Engineer: The target is a VOC family protein from Alphaproteobacteria: MTDWYSRPVLFVADIERSVAFYRGQLGFREDWRYDEGGERMIVQVSRQECELILSSQWPDKVGGGLVFVSLDLDLLSATRAEFERRGVEVTDGHWGYPLMIVTDPDGNQLYFPYPADDQTAV

The starting design is a 66-residue minibinder: GDEDFLRFIEILAKAMEREAERRVERARENGVKNVGYTVTIVIVIFRDDDGKQFNVVLASLRIYEQ

Predicted structure:
């Protein structure tokens, strides 16, 4: 039996600021950290199966991250309502299909596609 | 620069290896034998039409039984 999965890495300028945003605004939990020399360098946050690694070790790449998060329509709608209640700025966009977009404090973007009529067909 | 990239890779690899070792130990406790793992880091950097640079970086972990 094999088990594998991938998780995106997002680059941030300030780990604590970003953790506060993902936990306090987006409802993620902190899963683990890896610190060296007493300074936080990376942290994993998650919400359900969405697992993200936040890293401050590559300054030139801060804010350039792009992640697609796929939810079914009911969960996407509930999540959008939750974010709006918390005061999270949620914008609409397009990537060949409509998206909900959330931008973190560094400019990294989370794209949540709306299921296309579910191509309603699932 | 180069030092930032190499430091990022080093730290990410150490963190992923630590997580992999926890998962291997859990598999062994559940009776799975000869468990190994592979860590892969994928980096894709691209530019949009305005020249803005984006990055997609994935930390991939594969646990396997031989």

How does it sit on the target?

Analyst: The predictions cannot place it with any certainty. All structures and effects here are computed, with the interface as the basis for judgment, and none is measured.

Engineer: What happens on changing the binder's arginine 23 to glutamine?

Analyst: The predicted effect is neutral. Gln23, in the helix, finds no lasting partner on the target, and the starting design remains the parent.

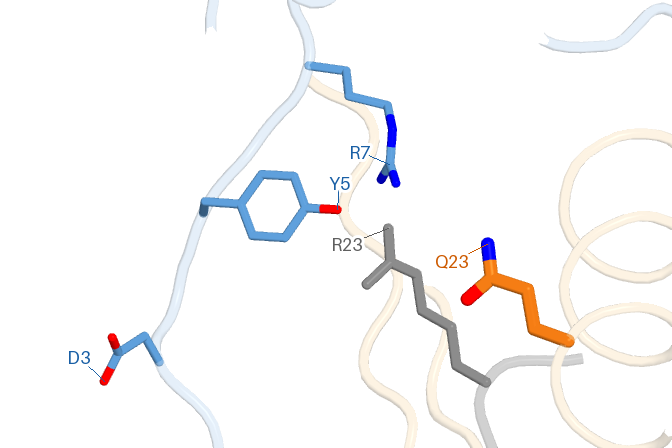
Arginine 23 to glutamine, with the old side chain gray, the new one orange, and target Asp3, Tyr5 and Arg7 blue. Each close-up shows one of several predicted models, with close polar atoms joined by dashes; only those that persist from model to model count as bonds in the text.

Engineer: And leucine 61 to threonine?

Analyst: This is predicted to stabilize the complex greatly, and the candidate becomes the parent. The binder now has a defined position. Thr61, in its second strand, pairs backbones with target Tyr5, rests against that residue and hydrogen bonds to target Arg7. Threonine favors strands and offers a hydroxyl that leucine lacks, and either property may help.

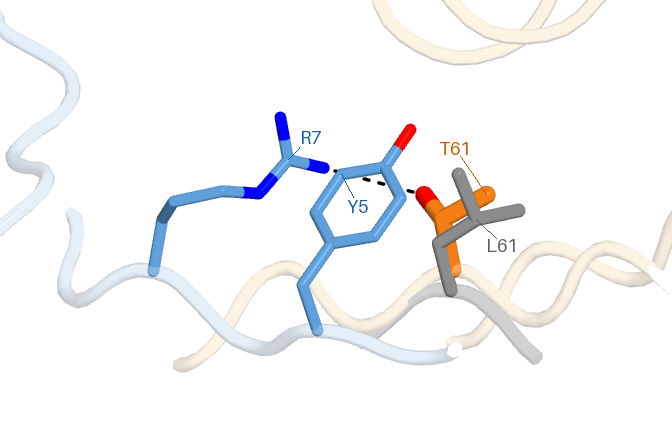
Leucine 61 to threonine, beside target Tyr5 and Arg7.

Engineer: What about glycine 1 to serine with arginine 18 to glutamine?

Analyst: The predicted effect is positive, and both carry forward. Ser1 keeps glycine's backbone hydrogen bond to target Asp60. In the helix, Gln18 stays against target Tyr34 and adds a hydrogen bond to the backbone of target Arg33. That bond is a plausible cause, though the two replacements cannot be separated.

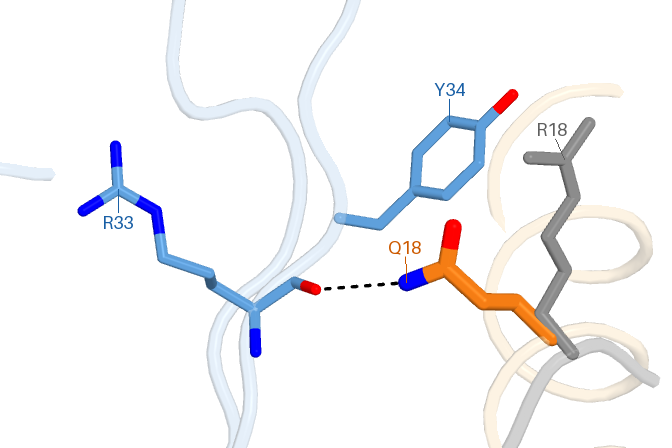
Arginine 18 to glutamine, with target Arg33 and Tyr34.

Engineer: Phenylalanine 5 to glutamate, together with valine 39 to isoleucine?

Analyst: This candidate is predicted to bind more tightly and takes over as parent. Helix position 5 lies against target Trp58 either way, while position 39, in the first strand, has no consistent contact. Binder Leu12 now meets target Ile53, but the contacts give no clear explanation.

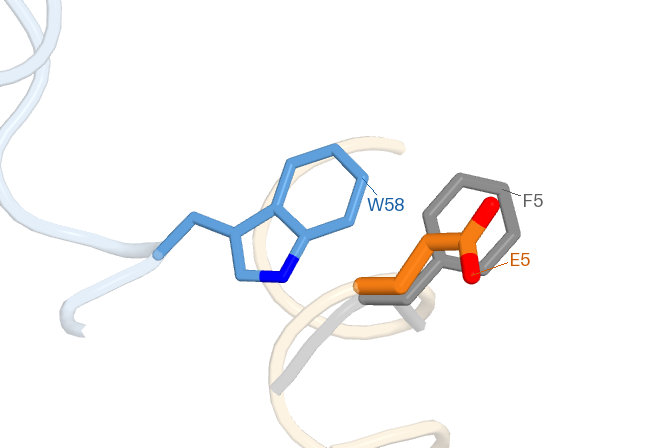
Phenylalanine 5 to glutamate, next to target Trp58.

Engineer: How does valine 57 to leucine fare?

Analyst: It is predicted to destabilize the complex severely. Valine, in the second strand, touches target Val9 and Phe11. Leucine keeps the contact and backbone pairing with Val9 but loses Phe11. Valine's shorter shape, branched near the backbone, probably fits both the strand and this hydrophobic patch better.

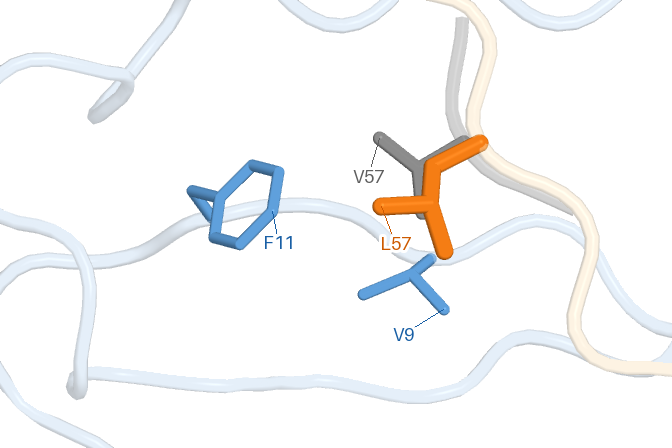
Valine 57 to leucine, with target Val9 and Phe11.

Engineer: And alanine 59 to histidine?

Analyst: The predicted effect is strongly negative. Histidine retains this strand position's backbone pairing with target Arg7 and adds contacts with target Tyr5, Arg7 and Ile53. However, binder Gln18 and Glu19 lose their hydrogen bonds to target Arg33 and Tyr5. The bulkier side chain may nudge the helix out of place.

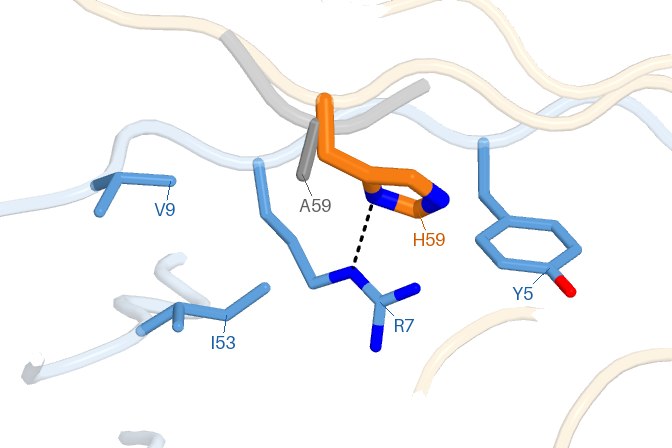
Alanine 59 to histidine, among target Tyr5, Arg7, Val9 and Ile53.

Engineer: What of aspartate 4 to glutamine plus threonine 40 to lysine?

Analyst: Predicted binding is essentially unchanged, so the parent stays. Gln4 removes a negative charge near target Asp60 and hydrogen bonds to its backbone, while Lys40 reaches target Trp4, which threonine does not. Binder Arg23 and Ile63 lose their bonds to target Asp3, perhaps offsetting the gains.

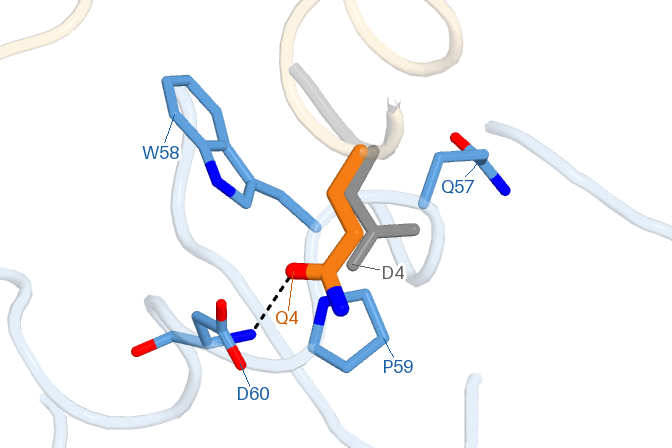
Aspartate 4 to glutamine, near target Gln57, Trp58, Pro59 and Asp60.

Engineer: Suppose threonine 40 to lysine comes with phenylalanine 54 to tyrosine and leucine 58 to serine?

Analyst: Together they are predicted to stabilize the complex, and all three enter the parent. Lys40 again meets target Trp4. In the second strand, Tyr54 settles against target Leu66, whereas phenylalanine only grazes target Gly64, and binder Asn55 gains backbone pairing with Leu66. Ser58 trades leucine's contact with target Pro8 for a light touch on Arg7 and Pro8. The extended pairing may contribute, but this candidate alone cannot assign credit.

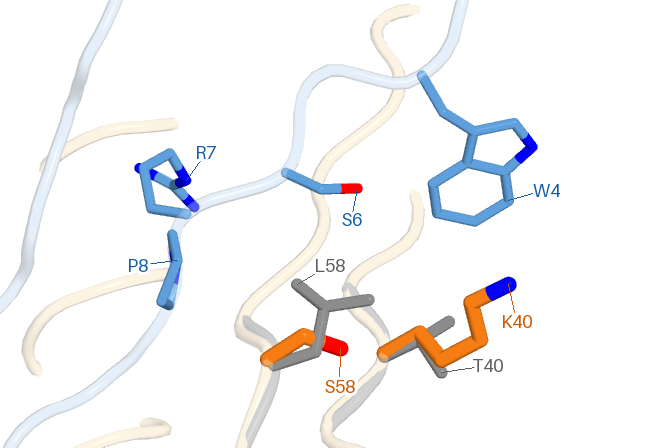
Leucine 58 to serine and threonine 40 to lysine, with target Trp4, Ser6, Arg7 and Pro8.

Engineer: How about aspartate 4 to glutamine, methionine 16 to leucine and aspartate 49 to proline?

Analyst: That candidate is predicted to bind more weakly. Gln4 again bonds to the backbone of target Asp60, Leu16 only skims the target, as methionine does, and loop position 49 makes no regular contact. Binder Asn55 loses its pairing with target Leu66, which may account for the decline.

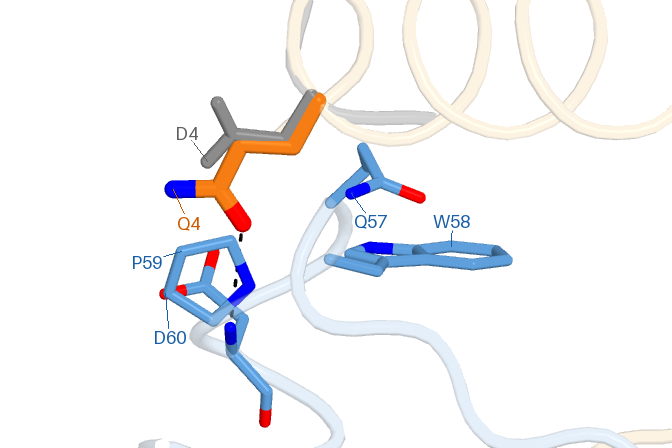
Aspartate 4 to glutamine, beside target Gln57 through Asp60.

Engineer: Glutamine 18 to phenylalanine with glutamate 65 to phenylalanine?

Analyst: The pair has a large negative predicted effect. Phe18 still lies against target Tyr34, but its side chain cannot hydrogen bond to target Arg33. Phe65 pairs backbones with target Met1, which glutamate merely brushes, yet binder Ala59 and Ile63 each lose a hydrogen bond. The new contacts apparently do not repay those losses.

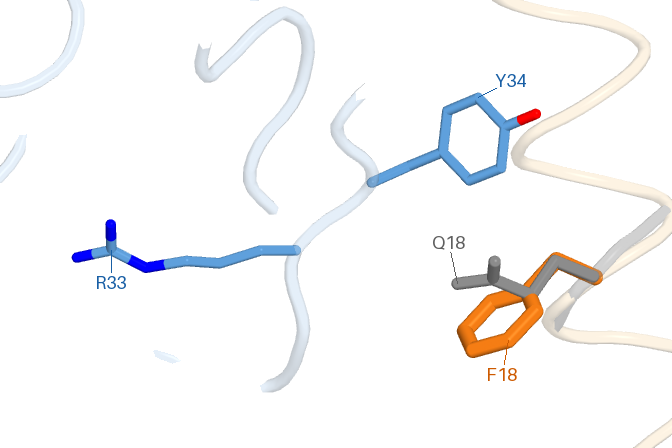
Glutamine 18 to phenylalanine, with target Arg33 and Tyr34.

Engineer: And lysine 14 to aspartate with alanine 59 to leucine?

Analyst: These are predicted to destabilize the complex drastically, leaving the binder without a reliable placement. In the parent, Lys14 forms a salt bridge with target Glu36, which aspartate would be expected to repel. Leucine may crowd position 59, as suspected for histidine. Either could be responsible.

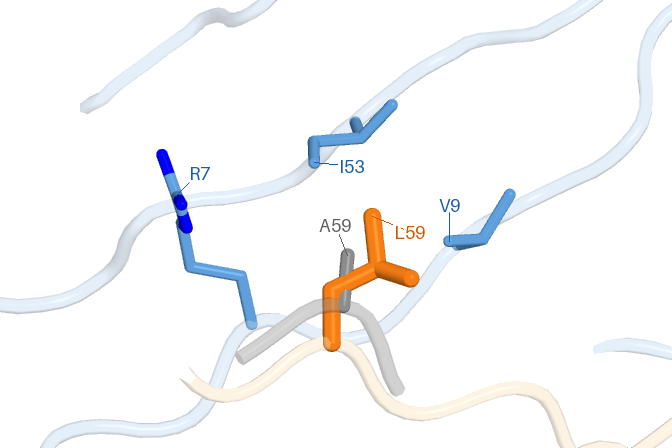
Alanine 59 to leucine, with target Arg7, Val9 and Ile53.

Engineer: What do aspartate 4 to glutamine and aspartate 49 to proline do by themselves?

Analyst: Their predicted effect is negative, so the earlier decline does not require Leu16. Gln4 makes the same contacts as before, and binder Asn55 again loses its pairing with target Leu66. Proline might strain the loop leading into the second strand, but neither replacement is isolated.

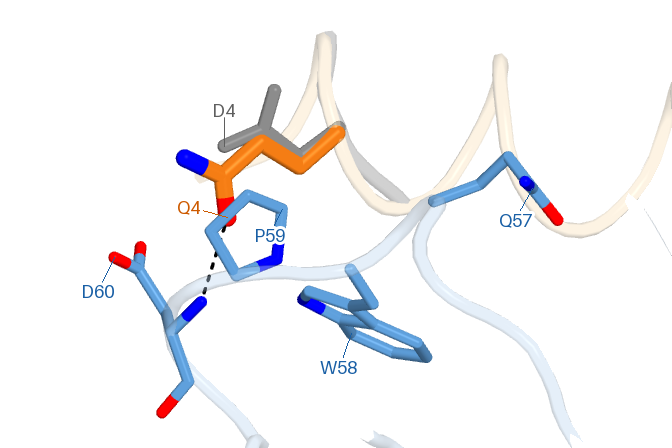
Aspartate 4 to glutamine, shown with target Gln57, Trp58, Pro59 and Asp60.

Engineer: Threonine 38 to glycine?

Analyst: The binder is predicted to bind more weakly. Threonine, in the first strand, leans on target Trp4, which glycine hardly reaches. Binder Glu19 and Arg23 also lose hydrogen bonds to target Tyr5, suggesting that a more flexible strand loosens this whole region.

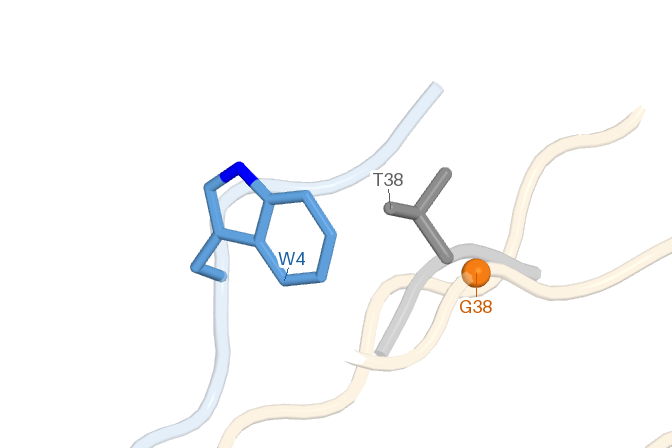
Threonine 38 to glycine, next to target Trp4.

Engineer: What follows from alanine 15 to phenylalanine?

Analyst: Much weaker binding is predicted. Both side chains meet target Trp32, Tyr34 and Ile42, but along the helix, binder Ile11 and Leu12 lose target Ile42 and Ile53, and the binder's Arg7 loses its salt bridge to target Glu36. The ring probably shifts a helix that alanine lets sit close.

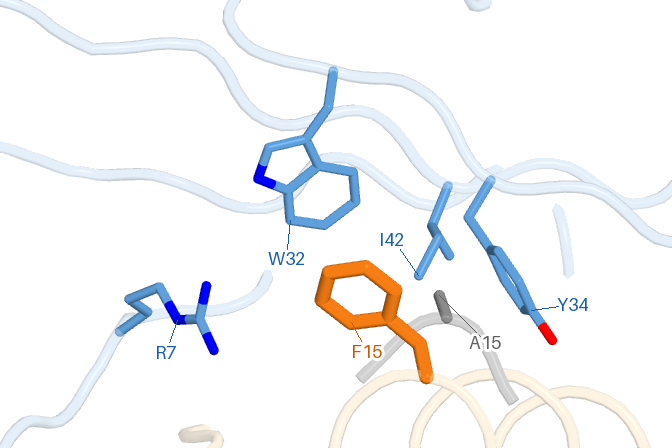
Alanine 15 to phenylalanine, among target Arg7, Trp32, Tyr34 and Ile42.

Engineer: And tyrosine 54 to phenylalanine?

Analyst: The predicted effect is negative. Both rings contact target Leu66, so the contacts do not reveal why the hydroxyl matters. This reversal does show that tyrosine itself contributes in the current parent.

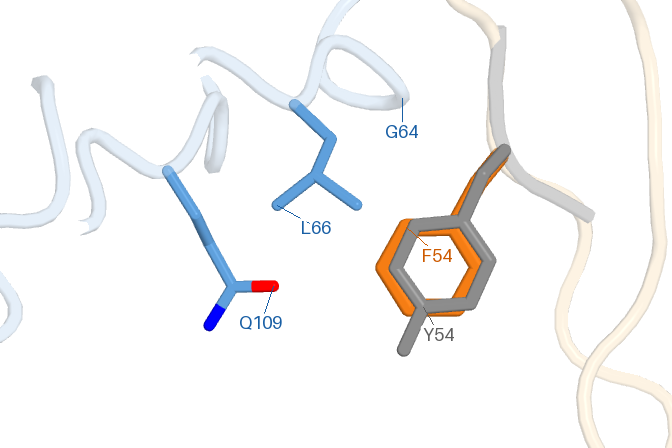
Tyrosine 54 to phenylalanine, near target Gly64, Leu66 and Gln109.

Engineer: What about glutamate 5 to valine, glutamate 19 to leucine and tyrosine 54 to tryptophan?

Analyst: They are predicted to destabilize the complex greatly. Val5 still meets target Trp58, and Trp54 reaches target Gln109 as well as Leu66. Leu19 keeps target Trp32 but gives up glutamate's salt bridge to target Arg7 and hydrogen bond to target Tyr5, and binder Arg23 also lets go of Tyr5. Losing that polar network is a likely cause, though the other replacements may share the blame.

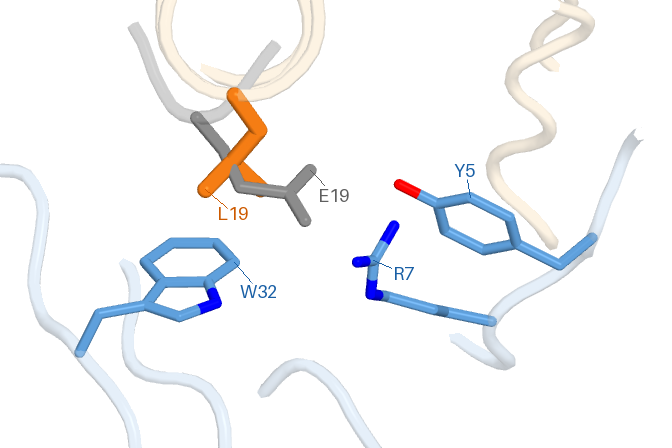
Glutamate 19 to leucine, with target Tyr5, Arg7 and Trp32.

Engineer: Which design comes out best overall?

Analyst: The parent carrying Ser1, Glu5, Gln18, Ile39, Lys40, Tyr54, Ser58 and Thr61. It has a confidently modelled interface and is predicted to bind far more tightly than the start. Its sequence is: SDEDELRFIEILAKAMEQEAERRVERARENGVKNVGYTIKIVIVIFRDDDGKQYNVVSASTRIYEQ

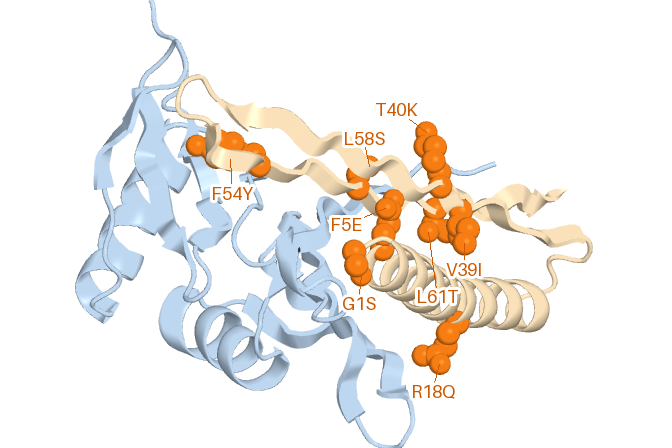
The whole final complex, with the target pale blue, the binder pale orange and side chains that differ from the start as orange spheres.

Engineer: So what does this target want from a binder?

Analyst: The predictions favor a strand that pairs with the backbone of target Tyr5, Arg7 and Val9, using threonine at 61, a small alanine at 59 and valine at 57. Binder Asn55 extends the pairing to target Leu66, with tyrosine preferred at 54, and Thr38 rests on target Trp4.

Alongside, they favor a helix with hydrophobic Phe8, Ile11 and Leu12 against the target, and a small Ala15 facing target Trp32, Tyr34 and Ile42. Its polar side chains have matching partners: Lys14 with target Glu36, Gln18 with the backbone of target Arg33, and Glu19 with target Tyr5 and Arg7, although support for these comes from combined replacements. The predictions disfavor bulk at 15 or 59, leucine at 57, glycine at 38, and candidates that trade those polar partners for hydrophobic contact.